The target is a PEP-CTERM protein-sorting domain-containing protein from Burkholderiales: MKLTFKQIAAATLFVAAGAAQAASVTINVGGSWNGLTATGSATLSFSADLLGALDTGKIALANYGAAVSNITKDTDGYYVSASAAAPGTAITFDDTTLNVLGVATTGGMTLTAPVVKSVSSGGSLTVTDLSANLTNNTIYATIIGGNGVGTITNFALWNFATLTGGTTIAGPGTYNNSITGLSLTTDGFNKFSQALGLLSLGKAAMQGITDYGTISSTIVATAVPEPSTYALMGLGLIGVAVAKRRRAA

The starting binder is a nanobody (VHH): QVQLVESGGGMVQPGGSLRLSCAASGFTFSDSNMSWVRRAPGKGPEWVSVITGSGGETFYADSVEGRFTISRDNAKNTLYLQMNSLKPEDTALYYCARVIGYGPYARSSYWGQGTQVTVSS

Modelled complex:
Amino acid sequence: MKLTFKQIAAATLFVAAGAAQAASVTINVGGSWNGLTATGSATLSFSADLLGALDTGKIALANYGAAVSNITKDTDGYYVSASAAAPGTAITFDDTTLNVLGVATTGGMTLTAPVVKSVSSGGSLTVTDLSANLTNNTIYATIIGGNGVGTITNFALWNFATLTGGTTIAGPGTYNNSITGLSLTTDGFNKFSQALGLLSLGKAAMQGITDYGTISSTIVATAVPEPSTYALMGLGLIGVAVAKRRRAA
Amino acid sequence: QVQLVESGGGMVQPGGSLRLSCAASGFTFSDSNMSWVRRAPGKGPEWVSVITGSGGETFYADSVEGRFTISRDNAKNTLYLQMNSLKPEDTALYYCARVIGYGPYARSSYWGQGTQVTVSS
């Protein structure tokens, strides 16, 4: 834990010494910073309004990549709930305040629209690899769309209204966050419409949605077990002290 | 609270006509797209028609296009469905629903109790 305490002390000293601009640090999941390692996941849950619009177009939802989807339909085949849990890949935070500035995940969902009169001429859209930027309230994604959209990385897909929960990682623990009030960006609406082949009724269904859902995240920070190096150095120092005492004697 | 009350159903012979009404309260009616949805015996819900909040655009399922006309009166917070040239397969419980499309369990609070239409000779 010496390296952990030195990094924490150095981070504390940078805060005290740095009246200047805070720097951001991005840690990949499985890496460590300041004696902590973090894992996490985020779950996107679709709003009832979005699910109703998807039912209008008979739009199918399927898991993509490393995400785990939970899709529930009633006996008539209409959506009751839909969510996708995606593993975290990276966390960005302010190294002075320890506030989370961003979170990235991998995996997502694919939407497939059949031909439905007035609703869609057919198409598909995959939304994957979400990256939340908490400094500008924007959710970025990789999108993969049909109908000429193709693959677009770092696409500003959603804005969000509210963030609640613990966003400061001050030590080991579980940090739960909720992002609510997801809305499509203007370009997001245009790409959704194009990729899914939405026609006038399909666009009207999507236009009426003001809340697309929520993203709930969990970050688990744990203390990094120190390598045996400090224990070995300590035993070596004790051994040297014992050897010196015997010689001096 | 959102309330939708359907009326105007009944029994009619094939080729006949009925006009359904839906009285709406508890939300800004003119801002909401509205739909008619039907549930035939032994079948799941089927959307029938949609009208935009302003009334500027209307949409119909293939099975009813040319025979049914959706309309609204935003001053009276009322949605209508004029059903002409009725067929036995139009027999169903008809619901009005708020918003475009239809997800019965996602928005069950936005449904009325329905009005029965029975087309038989």

The site includes two helical stretches of the target, from Ala48 to Thr56 and from Ser200 to Gly208, along with loop residues such as Asp74, Tyr78, Lys117 and Ser118. The binder's CDR2 covers target Leu201, its framework forms salt bridges, and its CDR3 reaches both helical stretches and target Tyr78. Numbering is sequential along each chain and follows no antibody scheme.

Every structure and outcome here is computed, and none rests on a binding measurement. Each mutant is built on and compared with the reference, the best design so far, which at first is the starting binder. Replacements are always in the binder.

## Mutant 1: positions 99 and 106

Once Val99→Phe and Ala106→Ser are introduced in CDR3, the nanobody is predicted to become a tighter binder. Val99 has no lasting contact, whereas the larger phenylalanine reaches a hydrophobic patch formed by target Leu201, Ala204 and Ala205. Ala106 only grazes the target, while serine hydrogen-bonds to target Asp49. Either replacement could be responsible, and both enter the new reference.

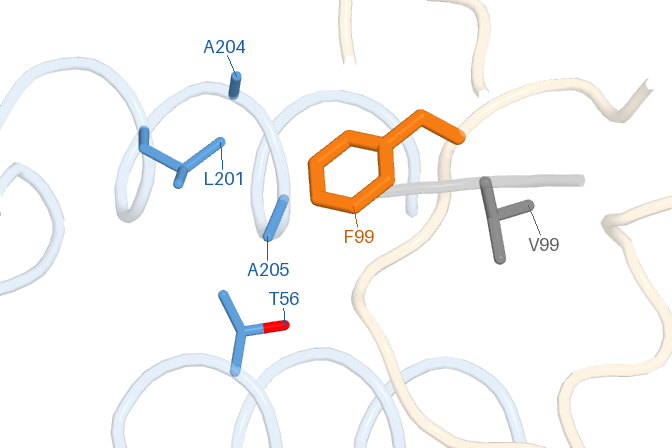
Val99→Phe, with the old side chain gray, the new one orange, and target Thr56, Leu201, Ala204 and Ala205 blue. Only one of the repeated predictions is pictured each time, with dashes for its possible hydrogen bonds; a bond that most other predictions lack is treated as absent in the text.

## Mutant 2: positions 59 and 106

As long as Phe59→Val and Ser106→Trp are included, the binder is expected to fall far short of the reference, which stays. In CDR2, Phe59 rests against target Ser118, Ser200 and Leu201. Valine may cover too little of that surface, and tryptophan may crowd target Asp49, but the mutant cannot be placed reliably enough to tell.

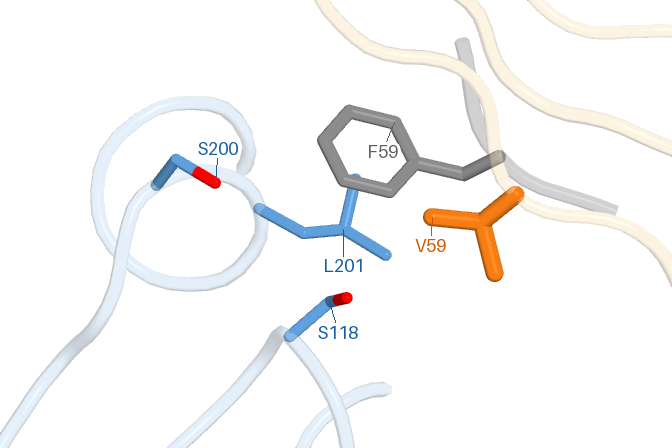
Phe59→Val beside target Ser118, Ser200 and Leu201.

## Mutant 3: positions 100 and 101

Once Ile100→Trp and Gly101→Gln are in the sequence, predicted affinity is lower, and neither is kept. Ile100 lies against target Asp49, Gly208 and Ile209. Tryptophan instead settles on target Ala204 and Ala205, which binder Phe99 loses, suggesting that the rings compete for one patch. Glutamine, like the glycine before it, makes only slight contact.

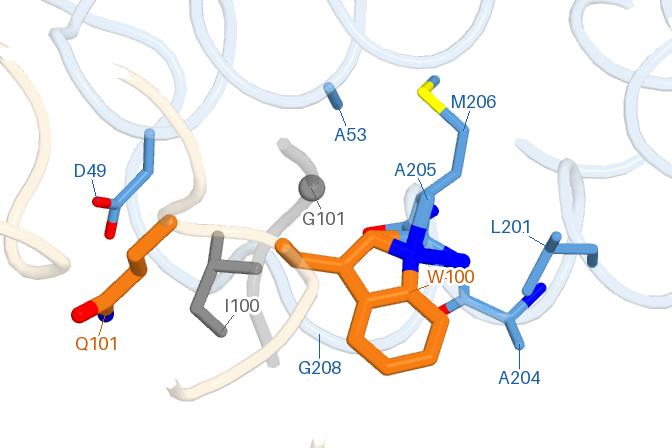
Ile100→Trp and Gly101→Gln near target Asp49, Ala204, Ala205 and Gly208.

## Mutant 4: positions 59, 100 and 102

With Phe59→Ser, Ile100→Phe and Tyr102→Ile introduced, the nanobody is modelled as a weaker binder. Ser59 merely brushes target Leu201, and Phe100 retains only target Gly208. Ile102 keeps the backbone hydrogen bond to target Thr56 but loses the one to Gly52. New contacts with target Asp55 and Tyr78 apparently do not compensate, and the reference stands.

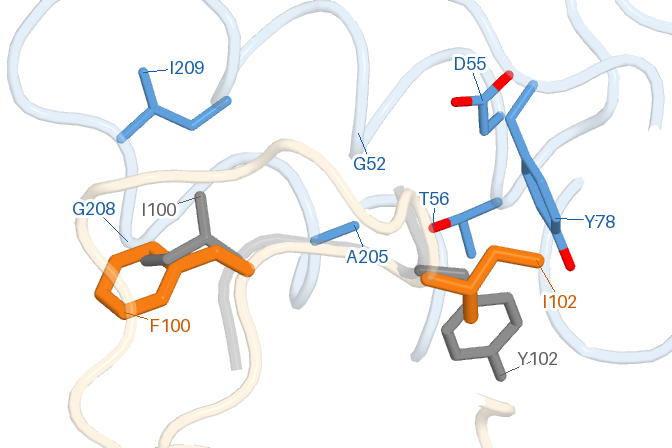
Ile100→Phe and Tyr102→Ile near target Gly52, Asp55, Thr56, Tyr78 and Gly208.

## Mutant 5: positions 102 and 104

With Tyr102→Phe and Pro104→Ala included, the binder is predicted to track the reference closely, and does not replace it. Phe102 holds on to target Thr56 and adds Leu201, but loses the backbone bond to Gly52. Ala104 gives up proline's contact with target Tyr78, and binder Tyr105 lets go of target Asp74 and Tyr79. The contacts do not explain why these losses cost so little.

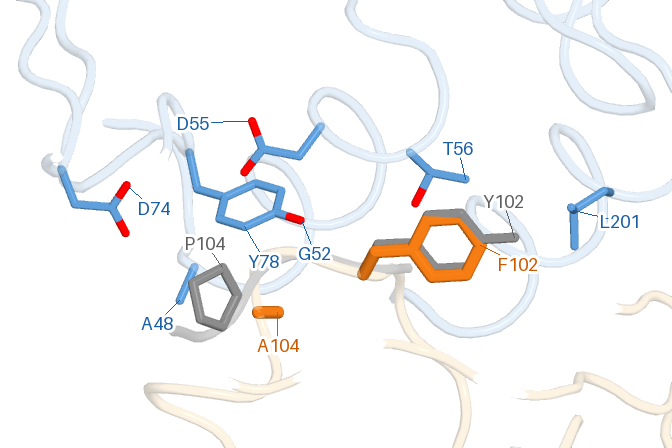
Tyr102→Phe and Pro104→Ala with target Gly52, Thr56, Asp74, Tyr78 and Leu201.

## Mutant 6: positions 59 and 99

Once Phe59→Tyr and Phe99→Leu are in the sequence, computed affinity is lower, so both phenylalanines stay. Tyr59 still meets target Ser200 and Leu201 but no longer Ser118. Leu99 has no stable hold on the patch that Phe99 covers, which suggests that hydrophobicity without the ring's reach is insufficient.

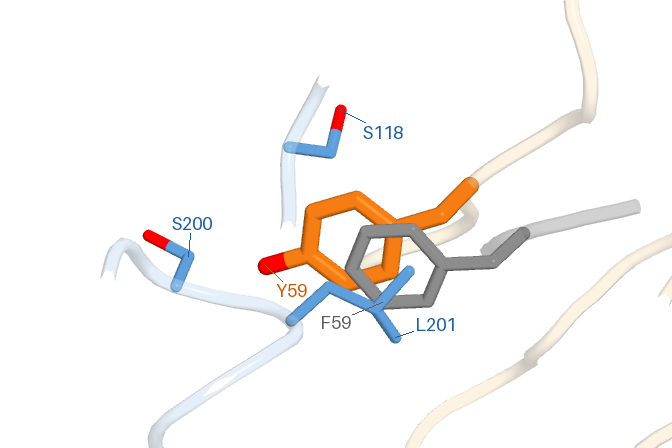
Phe59→Tyr beside target Ser118, Ser200 and Leu201.

## Mutant 7: positions 59 and 106

Once Phe59→Ser and Ser106→Gly are introduced, the nanobody is predicted to become a much weaker binder. Ser59 retains only target Leu201, and glycine has no hydroxyl to offer target Asp49. Binder Phe99 also loses target Leu201 and Ala204 while gaining Thr56, so the disturbance seems to spread. Neither replacement is kept.

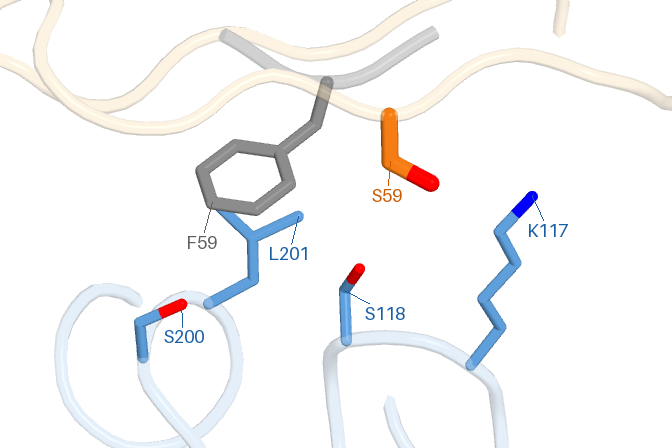
Phe59→Ser with target Lys117, Ser118, Ser200 and Leu201.

## Mutant 8: positions 59 and 106

As long as Phe59→Ser and Ser106→Leu are included, the binder is expected to underperform the reference by a wide margin. The pair removes the ring over target Leu201 and the hydroxyl bonded to target Asp49. No dependable binding geometry emerges, so the new contacts are unknown, and the reference is unchanged.

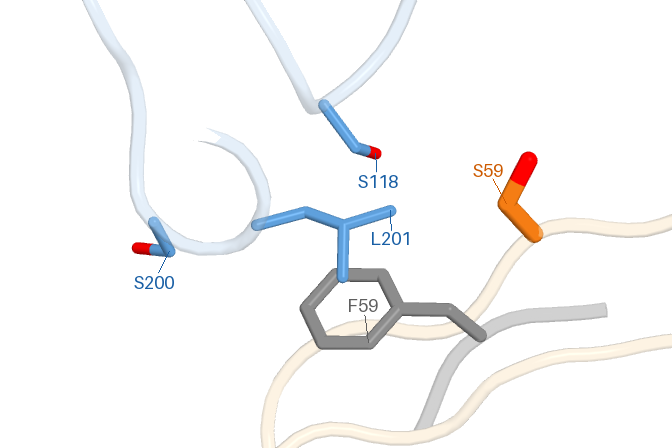
Phe59→Ser beside target Ser118, Ser200 and Leu201.

## Mutant 9: positions 102 and 106

Once Tyr102→Phe and Ser106→Asn are in the sequence, predicted affinity is higher, and this mutant becomes the reference. Phe102 preserves the packing and backbone bond with target Thr56, though not the bond to Gly52. Asn106 leans on target Asp49 where serine formed a hydrogen bond. These local changes do not explain the gain, but a new hydrogen bond from binder Asn33 to target Gln207 may contribute.

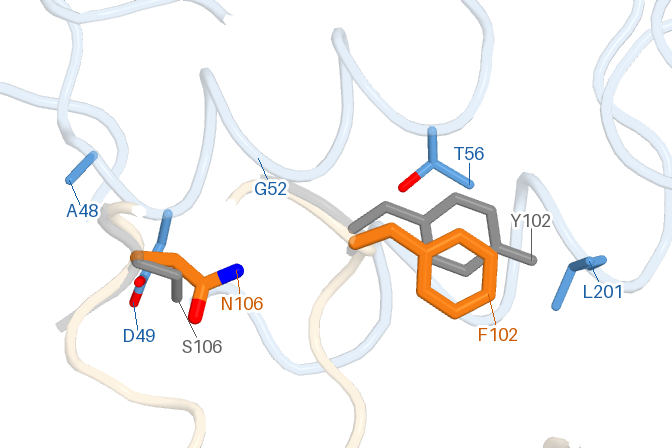
Tyr102→Phe and Ser106→Asn near target Ala48, Asp49, Gly52 and Thr56.

## Mutant 10: positions 59 and 106

Introducing Phe59→Ser and Asn106→Leu gives a much weaker binder in the prediction, and the reference stays. The complex is too uncertain to read contacts from. As in mutant 8, plausible causes are lost aromatic cover over target Leu201 and a bulky nonpolar group beside the charged target Asp49.

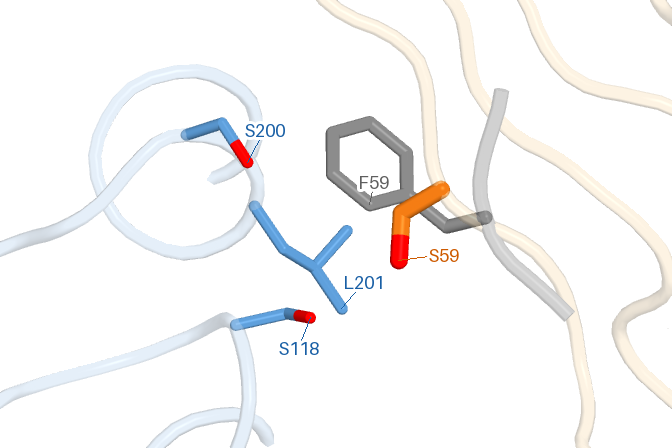
Phe59→Ser shown against target Ser118, Ser200 and Leu201.

## Mutant 11: positions 57, 59 and 104

With Glu57→Leu, Phe59→Asn and Pro104→Trp included, the binder is expected to trail the reference badly, and none is kept. In the reference, Glu57 hydrogen-bonds to target Ser200, Phe59 covers the surface around it, and Pro104 sits against target Tyr78. All of these contacts are put at risk, but without a trustworthy placement the damage cannot be traced.

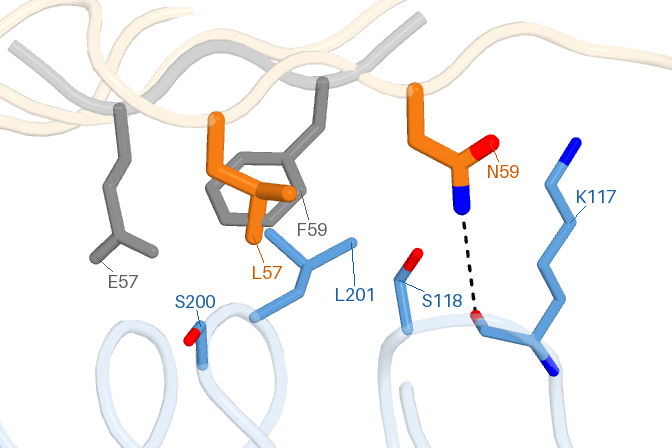
Phe59→Asn and Glu57→Leu with target Lys117, Ser118, Ser200 and Leu201.

## Mutant 12: positions 102, 103 and 106

Once Phe102→Tyr, Gly103→Ser and Asn106→Ala are in the sequence, predicted affinity is much higher, and all three pass into the reference. Tyr102 regains the backbone-to-backbone hydrogen bond with target Gly52, and Ser103 fits against that same residue, which Gly103 only skimmed. Ala106 touches target Asp49 more lightly than asparagine does, while binder Trp47 and Tyr105 gain contact with target Tyr78. CDR3 may be better seated, though no single replacement can take the credit.

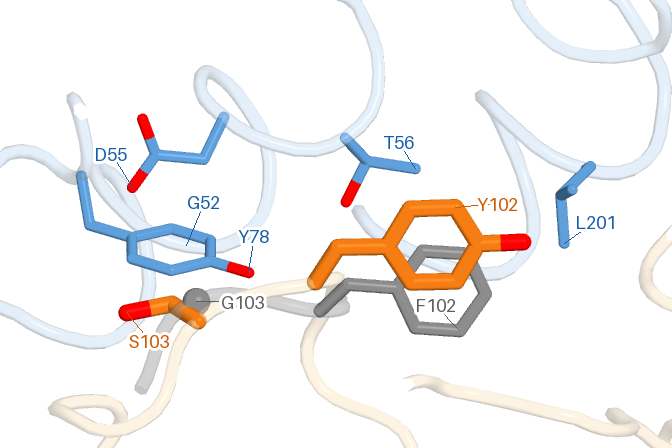
Phe102→Tyr and Gly103→Ser near target Gly52, Asp55, Thr56 and Tyr78.

## Mutant 13: positions 100 and 103

Once Ile100→Glu and Ser103→Asn are introduced, the nanobody is modelled as a far weaker binder, and the reference holds. Glutamate loosens isoleucine's contacts with target Asp49 and Gly208, and may be repelled by the aspartate. Asn103 stays on target Gly52 and adds hydrogen bonds to target Asp55 and the Tyr79 backbone, yet these do not rescue the pair.

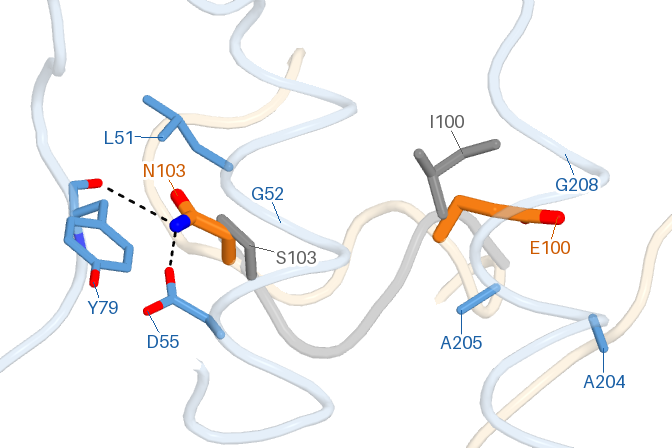
Ile100→Glu and Ser103→Asn with target Gly52, Asp55, Tyr79 and Gly208.

## Mutant 14: positions 57 and 107

As long as Glu57→Leu and Arg107→Val are included, the binder is predicted to lag far behind the reference, which stays. Leucine cannot make glutamate's hydrogen bond to target Ser200. Val107 preserves the backbone bond to target Asp49 but removes a positive charge that probably suits this acidic neighbour. Binder Asn33 and Trp47 also lose target Gln207 and Tyr78, respectively.

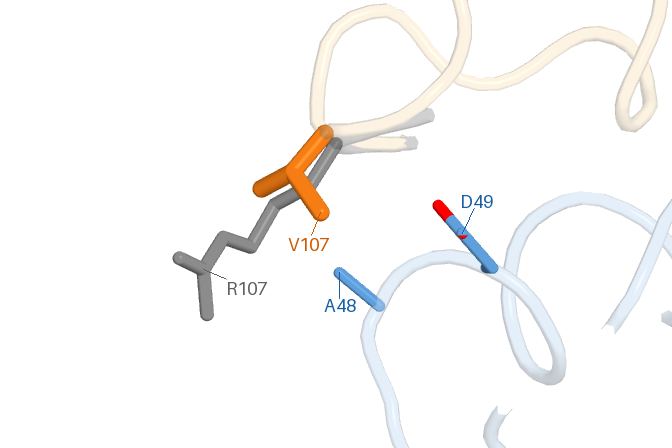
Arg107→Val beside target Ala48 and Asp49.

## Mutant 15: positions 99 and 102

With Phe99→Asn and Tyr102→Leu in the sequence, computed affinity is much lower, and neither is kept. Polar Asn99 fails to engage the hydrophobic patch, and Leu102 trades the bonds to target Gly52 and Thr56 for a faint touch on Ala204. The nanobody docks differently, perhaps because its anchors on both helical stretches go at once.

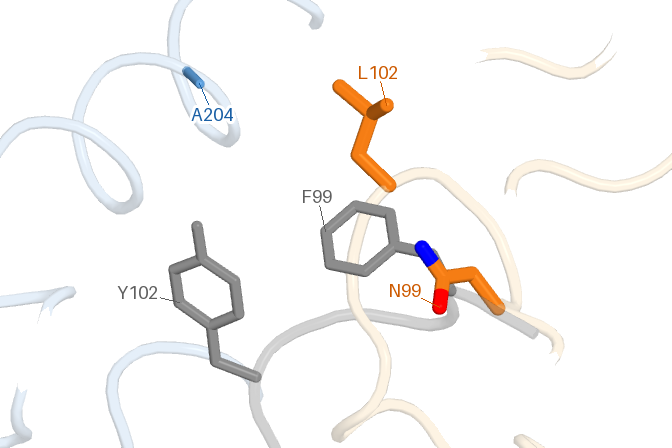
Tyr102→Leu and Phe99→Asn near target Ala204, with the old binder laid onto the new pose.

## Mutant 16: positions 99 and 105

Once Phe99→Ile and Tyr105→Leu are introduced, the nanobody is expected to bind far more weakly, so the reference remains. Ile99 finds no lasting contact, like valine, leucine and asparagine there. Tyr105 spans target Asp74, Tyr78, Tyr79 and Val80 and hydrogen-bonds to the aspartate, whereas leucine meets only target Asp55 and Tyr78. The binder shifts, plausibly for lack of both rings.

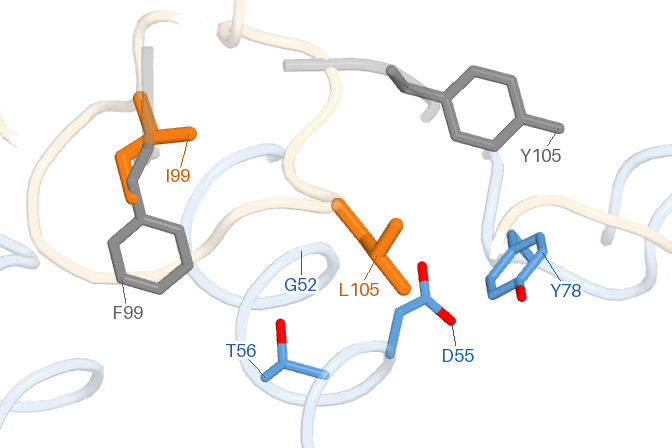
Tyr105→Leu and Phe99→Ile near target Gly52, Asp55, Thr56 and Tyr78, with the old binder laid onto the new pose.

## Mutant 17: positions 102 and 108

With Tyr102→Val and Ser108→Ala included, the binder is predicted to underperform the reference greatly, and neither is kept. Val102 retains the backbone bond to target Thr56, but loses the one to Gly52 and moves its packing from Thr56 to Tyr78. Ser108 bonds to target Asp49 through both backbone and side chain, and alanine does neither. Binder Arg107 gains a salt bridge to that aspartate, apparently too little to compensate.

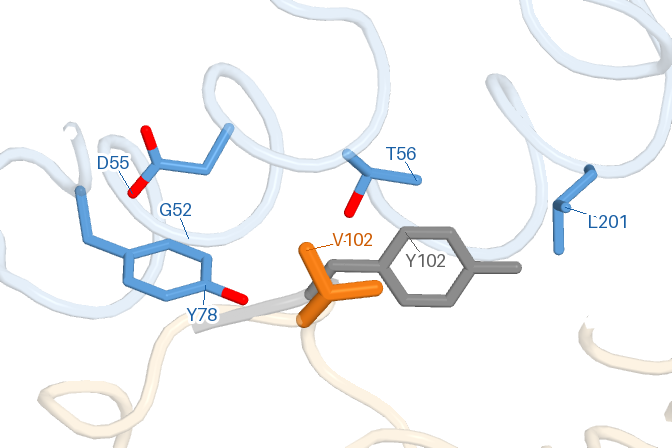
Tyr102→Val with target Gly52, Asp55, Thr56 and Tyr78.

## The preferred design and what the target wants

Mutant 12 ranks highest in the series: QVQLVESGGGMVQPGGSLRLSCAASGFTFSDSNMSWVRRAPGKGPEWVSVITGSGGETFYADSVEGRFTISRDNAKNTLYLQMNSLKPEDTALYYCARFIGYSPYARSSYWGQGTQVTVSS

It is predicted to bind far better than the starting nanobody, yet differs from it only by Val99→Phe and Gly103→Ser, because positions 102 and 106 return to their starting residues.

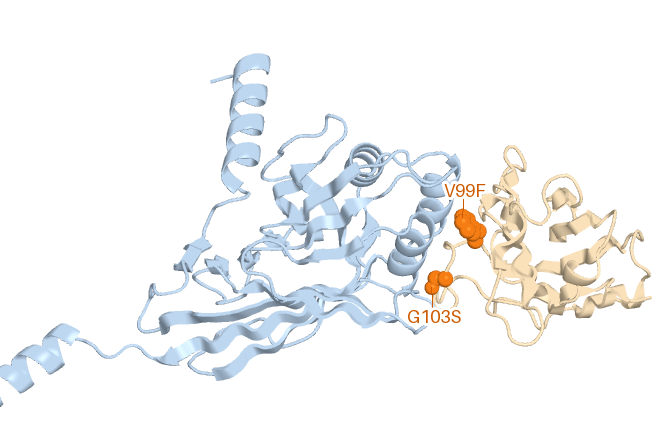
The whole final complex, with the target pale blue, the binder pale orange, and the side chains from Val99→Phe and Gly103→Ser as orange spheres.

The predictions favor phenylalanine at binder positions 59 and 99, covering target Leu201 and its neighbours. Every mutant that replaces either ring fares worse, although each carries other replacements too. Around this hydrophobic core, binder Glu57 and Asn33 supply hydrogen bonds to target Ser200 and Gln207, and Ile100 suits the space between target Asp49 and Gly208.

Along target Gly52 and Thr56, the predictions favor an aromatic residue at binder position 102, with tyrosine followed by Ser103 in the best design. Binder Tyr105 provides both a ring and a hydroxyl for the target's Asp74 to Val80 segment, while Pro104 gives way to alanine at little apparent cost when paired with Phe102. Near target Asp49, the favored binder residues are Arg107, Ser108 and a compact side chain at 106, whether alanine, serine or asparagine.

The combinations tried argue against large rings or a negative charge at binder position 100, bulky hydrophobic residues at 106, aliphatic substitutes for the interface aromatics, and nonpolar replacements at 57, 107 or 108.